Q: The target is an HTH iclR-type domain-containing protein from Acinetobacter, possibly just one domain of it: MNPNQKSVSNQVLAVGRTIGVLKFAVNETKPFQVSDVAKSVNDVNSFTVLRYIKTLIELGYIEKTTCFKYQATSLAKELINVSH

The starting design is a 93-residue minibinder: SEEEEAGPPIKIELPVNDVKAMAKDNPNPTAIVNAIMDFEGPELSPRKRKILVKIILAVVKVIKKKGSPDAATEKDVEGAMSKEDLAELAKLN

Modelled complex:
């Protein structure tokens, strides 16, 4: 029984939301910004979205195109779109 | 096909929508400035950092004056910035 699995204190929610941001980024065909992600991923604080984007940049899955605009890298696209 | 990477001129776009979204979660201008500066600041020149702080503060000021983040527009933000700051932004673009 996992009574705290949905609580705001567990790291599993952060992992799932970070993956959601990555999937959002791979599905975008044009550069996006924090507010675009915040609209798409409900229940995620815009400050937290910024932190997730920063992490994905550090991991090489997102890159900046201009100030305040981002896009998925080739690495991210390979990760999400690798099939069969 | 290899095209020359001449791309459009890099512009500092006003982050009005981003600041509006952040203000909905926390209207404290210091919190918004710190979050953006921690992320964008290290890659910005001192001139760009200075103007960016002024833009963020202008957006928050407009939001407070209008009573809602949704009411703030890019034109309102430009109206809240000094002529000197607008001229500096134009030079950076």
């Amino acid at each position: 029984m996992n009574p705290n699995q949905k609580s705001v204190s567990n790291q599993v929610l952060a992992v799932g939301r970070t993956i959601g941001v990555l999937k959002f980024a791979v599905n975008e065909t044009k550069p996006f910004q924090v507010s675009d992600v915040a609209k798409s991923v409900n229940d995620v604080n815009s400050f937290t979205v910024l932190r997730y984007i920063k992490t994905l940049i550090e991991l090489g899955y997102i890159e900046k195109t201009t100030c305040f605009k981002y896009q998925a890298t080739s690495l991210a696209k390979e990760l999400i779109n690798v099939s069969h | 096909s290899e095209e020359e990477e001449a791309g459009p001129p890099i512009k500092i776009e006003l982050p009005v929508n981003d600041v509006k979204a952040m203000a909905k979660d926390n209207p404290n201008p210091t919190a918004i400035v710190n979050a953006i500066m921690d992320f964008e600041g290290p890659e910005l020149s001192p001139r760009k950092r200075k103007i960016l702080v002024k833009i963020i503060l202008a957006v928050v000021k407009v939001i407070k004056k209008k009573g809602s983040p949704d009411a703030a527009t890019e034109k309102d933000v430009e109206g809240a910035m000094s002529k000197e700051d607008l001229a500096e932004l134009a030079k950076l673009n």

How does it sit on the target?

A: All structures here are model-generated, and the effects on binding come from evaluating those models, not from measurement. On the binder's first helix, Asp18 hydrogen-bonds to the target's Gln33 and Ser35, Met22 lies against Ser46, Phe47 and Leu50, and Asp25 hydrogen-bonds to Ser46. On its second helix, Phe39 covers a patch that includes the target's Leu50, Ile53 and Ile57, while Glu40 and Glu43 form salt bridges with Lys64. The binder's Pro15, Ile36 and Leu52 gather around Phe68, in a target loop.

Q: The first step swaps the binder's Asp18 for glutamate. What does Asp18Glu do?

A: It is predicted to destabilize the complex, so Asp18 stays. Glutamate keeps the hydrogen bonds to the target's Gln33 and Ser35 and also reaches Phe68, so the contacts don't explain the loss. The longer, more flexible side chain may cost more to hold in place.

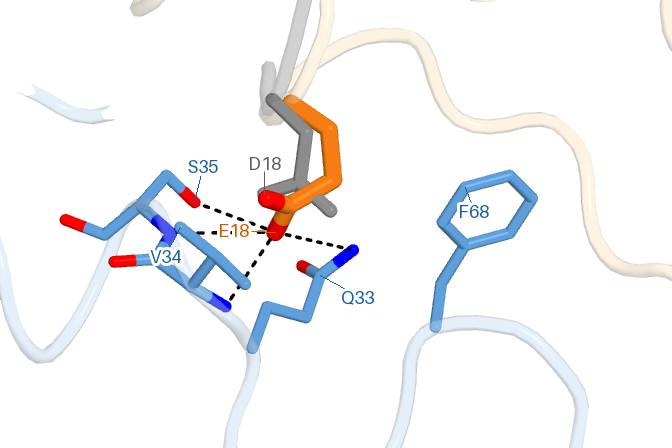
Asp18Glu beside Gln33, Val34, Ser35 and Phe68, with the old side chain gray, the new one orange and the target's residues blue. In every panel, a dashed line is a polar contact in that particular model; a bond that most other predictions lack is treated as absent in the text.

Q: What about Leu14Asp, on the same helix?

A: Predicted affinity rises sharply, and this becomes the best design so far. Leucine has no lasting contact with the target. Aspartate forms a salt bridge with the target's Lys69, and its backbone hydrogen-bonds to Gln33. The gain plausibly comes from placing a negative charge beside a positive one.

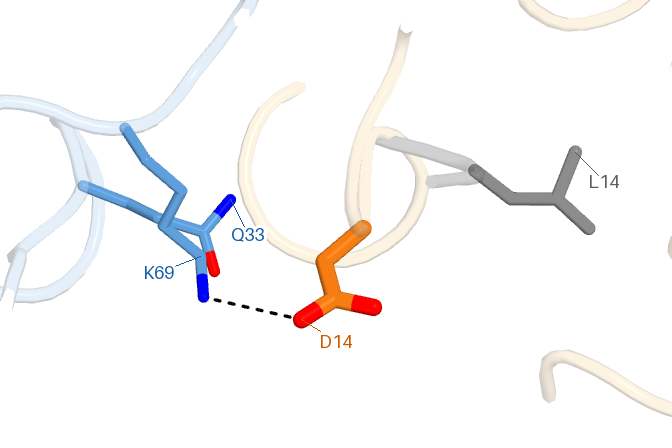
Leu14Asp with the target's Gln33 and Lys69.

Q: And Leu52Ile, on the binder's third helix?

A: Predicted affinity is about the same, and Leu52 is kept. Both side chains rest against the target's Phe68, which seems content with either hydrophobic shape.

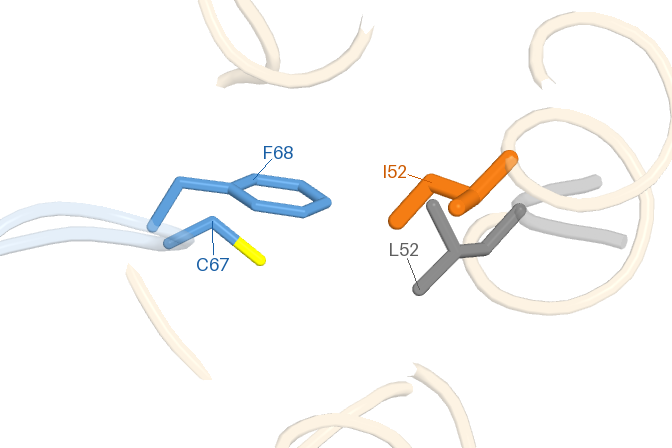
Leu52Ile with the target's Cys67 and Phe68.

Q: What happens with Asn17His and Asp18Gly together?

A: The pair is expected to reduce affinity greatly, and neither swap is kept. No reliable binding arrangement emerges. Asn17 only grazes the target's Ser35, whereas Asp18 makes side-chain hydrogen bonds that glycine cannot, and glycine also tends to weaken helices. That makes position 18 the likelier cause, though this step cannot separate them.

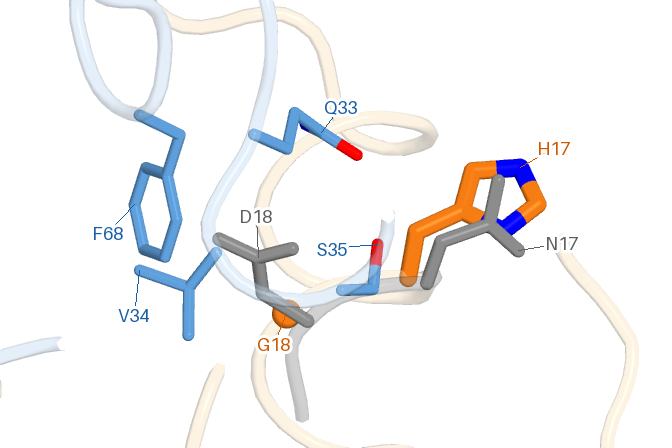
Asn17His and Asp18Gly near the target's Gln33, Val34, Ser35 and Phe68.

Q: How does Asp18His fare alone?

A: Predicted affinity falls steeply, so aspartate remains. Histidine still touches the target's Val34 and Phe68, but the hydrogen bonds to Gln33, Ser35 and the nearby backbone disappear. Taken with the glutamate result, this suggests a site that needs both a carboxylate and a short reach.

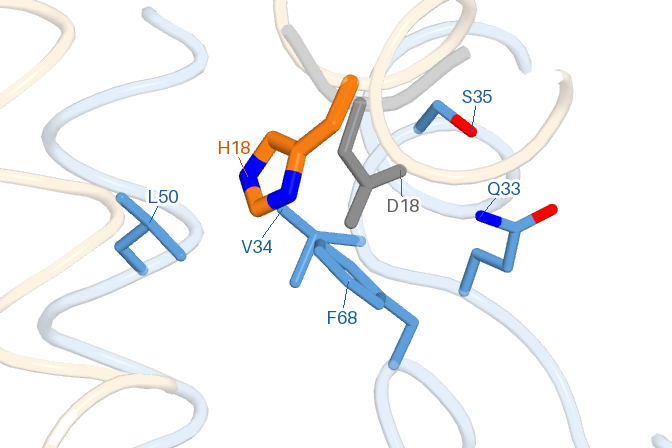
Asp18His among the target's Gln33, Val34, Ser35, Leu50 and Phe68.

Q: Back at position 52, what does Leu52Glu do?

A: It is predicted to destabilize the complex severely and is dropped. The variant has no dependable placement on the target. Leucine and isoleucine both give the target's Phe68 a nonpolar neighbor, and burying a charge there probably costs too much. It could also disturb the binder's own fold.

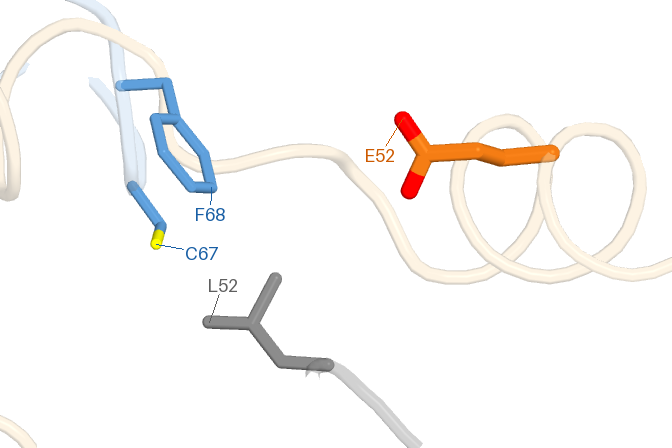
Leu52Glu, overlaid on the earlier design's pose, with the target's Cys67 and Phe68.

Q: And Glu40Asp, on the second helix?

A: This swap is expected to reduce affinity, so Glu40 stays. Aspartate keeps the salt bridge with the target's Lys64 and the contact with Cys67, but loses the hydrogen bond to Tyr70. The charge is unchanged, so shorter reach or aspartate's poorer fit in a helix may be responsible.

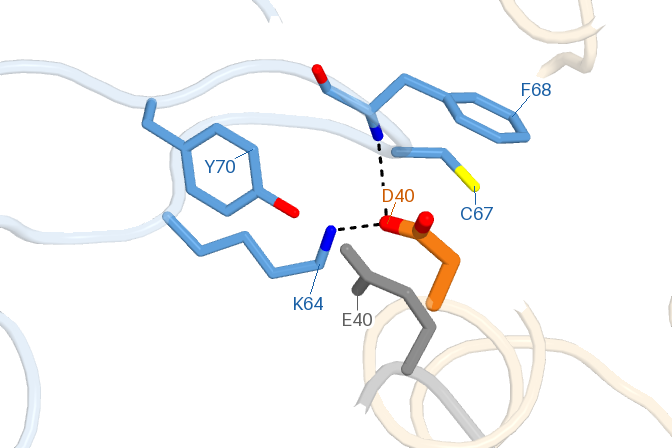
Glu40Asp with the target's Lys64, Cys67, Phe68 and Tyr70.

Q: Next door, what comes of Phe39Ala?

A: It is predicted to stabilize the complex, and it joins Asp14 in the best design so far. Phenylalanine lies against the target's Leu50, Ile53, Lys54, Ile57, Lys64 and Tyr70, while alanine only brushes Leu50, Lys64 and Tyr70. The binder's Glu40 also loses its hydrogen bond to Tyr70, which is evidently dispensable here, and Glu43 loses its salt bridge to Lys64. These losses don't explain a gain. Perhaps the ring crowds the interface, or alanine suits the helix better.

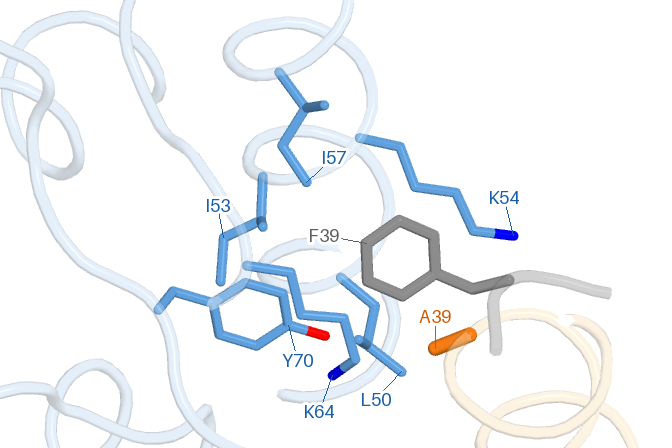
Phe39Ala facing the target's Leu50, Ile53, Lys54, Ile57, Lys64 and Tyr70.

Q: What about Asp14Asn with Asp70Glu?

A: Predicted affinity falls a long way, and both are discarded. Asparagine keeps the backbone hydrogen bond to the target's Gln33 but loses the salt bridge with Lys69 and the contact with Phe68. The binder's position 70, in a loop, makes no consistent target contact either way. The missing charge at 14 is the natural suspect, although the swaps come together and other contacts shift too.

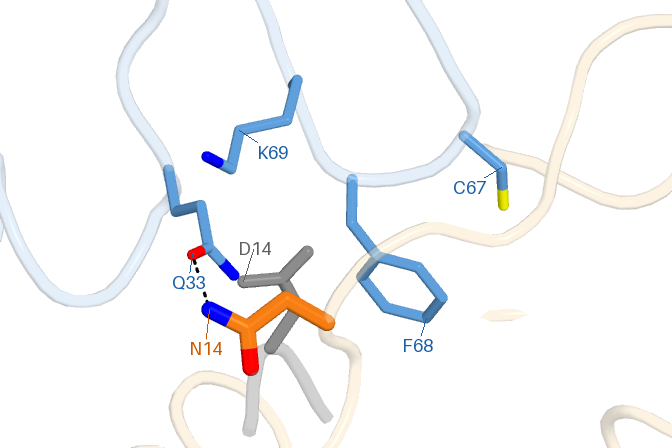
Asp14Asn with the target's Gln33, Cys67, Phe68 and Lys69.

Q: How do Pro8Gly and Pro15Leu do as a pair?

A: They leave predicted affinity essentially unchanged and are not carried forward. Pro8, in a binder loop, rests on the target's Thr66 and Cys67, whereas glycine only skims Cys67. Leu15 meets Phe68 as proline does. Neither proline appears essential, though opposing effects could be cancelling.

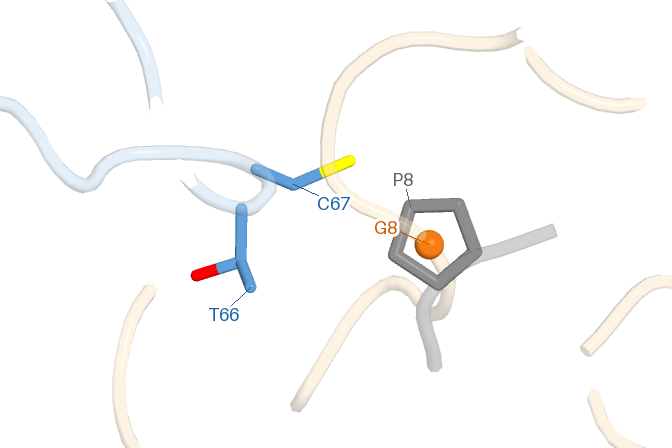
Pro8Gly with the target's Thr66 and Cys67.

Q: And Pro15Thr with Met22Leu?

A: Together they are expected to enhance affinity, and both enter the best design so far. Thr15 keeps the contact with the target's Phe68. In the preceding design Met22 touches Ser46 and Phe47, and leucine adds Leu50. The binder's Asn17 also gains a hydrogen bond to Gln33. Leucine may fill the hydrophobic patch more snugly, or threonine may ease the helix backbone, but neither can be credited alone.

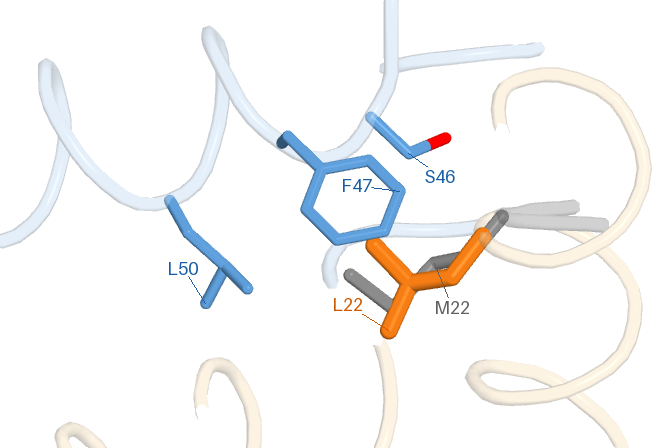
Met22Leu against the target's Ser46, Phe47 and Leu50.

Q: What is the effect of Asp14Lys with Glu40Leu?

A: They are predicted to destabilize the complex heavily, so both acidic residues stay. The modelled binder finds no convincing position. Lys14 would put a positive charge by the target's Lys69, and Leu40 could neither pair with Lys64 nor hydrogen-bond through its side chain to the Phe68 backbone. Either change could account for the result.

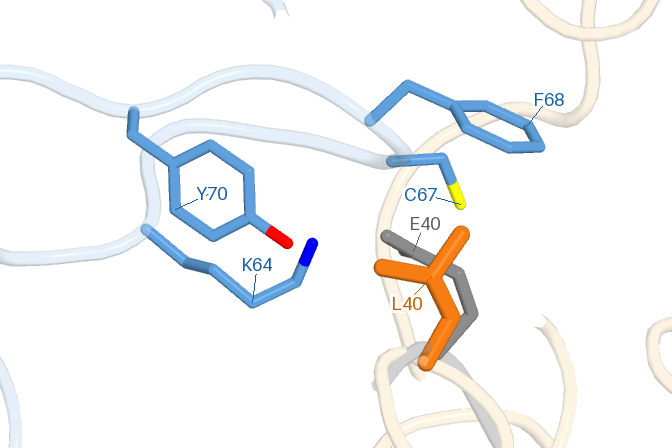
Glu40Leu, overlaid on the earlier design's pose, with the target's Lys64, Cys67, Phe68 and Tyr70.

Q: What does Asn17Tyr do?

A: Predicted affinity holds about level, and Asn17 is retained. Tyrosine gives up the hydrogen bond to the target's Gln33, lies along Gln33, Ser35 and Asp36, and hydrogen-bonds to Asp36. Meanwhile the binder's Asp18 loses its contact with Val34 and a hydrogen bond to Ser35, so gains and losses may balance.

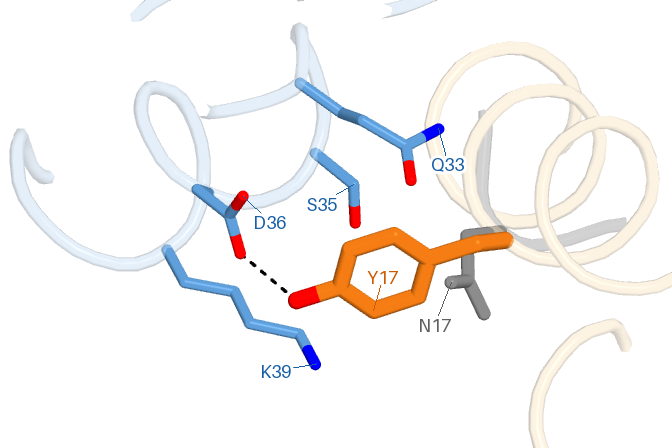
Asn17Tyr with the target's Gln33, Ser35, Asp36 and Lys39.

Q: And Leu22Val?

A: Predicted affinity falls, so leucine stays. Valine still touches the target's Ser46 and Phe47 but no longer reaches Leu50. It probably fills the patch less well, and its branching close to the backbone is less favorable in a helix.

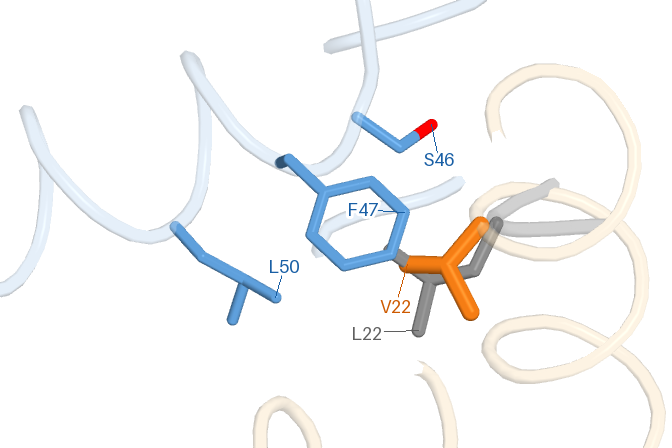
Leu22Val with the target's Ser46, Phe47 and Leu50.

Q: What about Pro9Asp, in the loop before the first helix?

A: It is expected to make little difference to affinity and is not adopted. Proline only grazes the target's Thr66 and Cys67, and aspartate grazes Cys67 alone, as befits a peripheral position. The binder's Leu22 also loses touch with Leu50, a caution against reading too much into that one contact.

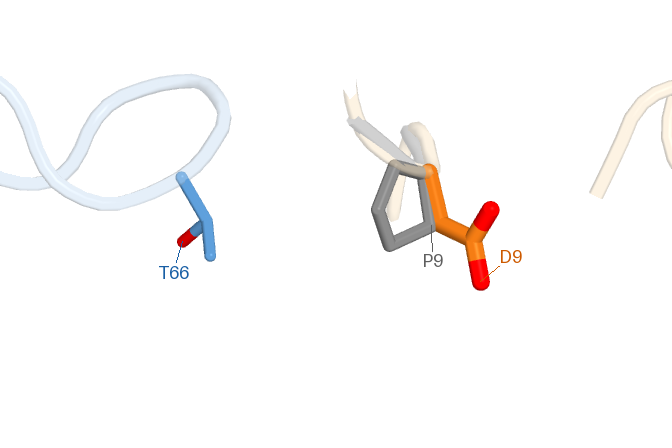
Pro9Asp near the target's Thr66.

Q: And Leu22Arg?

A: Arginine is expected to reduce affinity, and Leu22 is kept. It stays against the target's Ser46 and Phe47 and adds a hydrogen bond to the Ser46 backbone, but leaves Leu50. The binder's Asp18 also loses its hold on Gln33 and Val34. A long, charged side chain seems to suit this largely nonpolar patch poorly and to unsettle its neighbor.

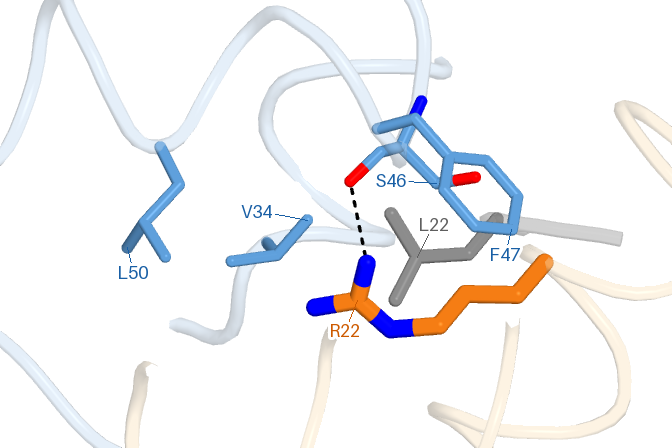
Leu22Arg with the target's Val34, Ser46, Phe47 and Leu50.

Q: Which design is best overall?

A: The one carrying Leu14Asp, Pro15Thr, Met22Leu and Phe39Ala. Its interface is confidently modelled, and its predicted affinity is far above that of the starting design.

Its sequence is: SEEEEAGPPIKIEDTVNDVKALAKDNPNPTAIVNAIMDAEGPELSPRKRKILVKIILAVVKVIKKKGSPDAATEKDVEGAMSKEDLAELAKLN

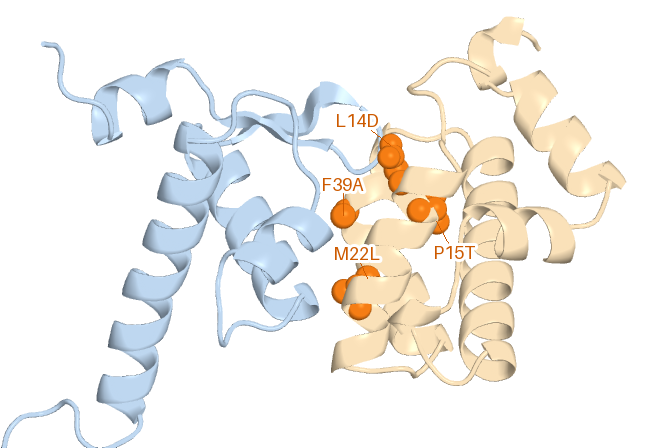
The whole final complex, with the target pale blue, the binder pale orange and the side chains that differ from the start as orange spheres.

Q: What does this target want from a binder?

A: The predictions favor well-placed acidic side chains around compact hydrophobic contacts. Aspartate at binder position 14 pairs with the target's Lys69, and aspartate at 18 hydrogen-bonds to Gln33 and Ser35. Glutamate at 40 does better than aspartate beside Lys64. Leucine at 22 suits the patch at Phe47 and Leu50, and leucine or isoleucine at 52 suits Phe68. At 39, alanine is favored over phenylalanine despite touching less. Binder positions 8, 9, 15 and 17 look more tolerant, while Asp25 and Ile36 remain in the interface but are untested.

The predictions argue against glutamate or histidine at 18, valine or arginine at 22, and a negative charge at 52. They also disfavor giving up the negative charge at 14, where the starting leucine does far worse and both paired swaps point the same way.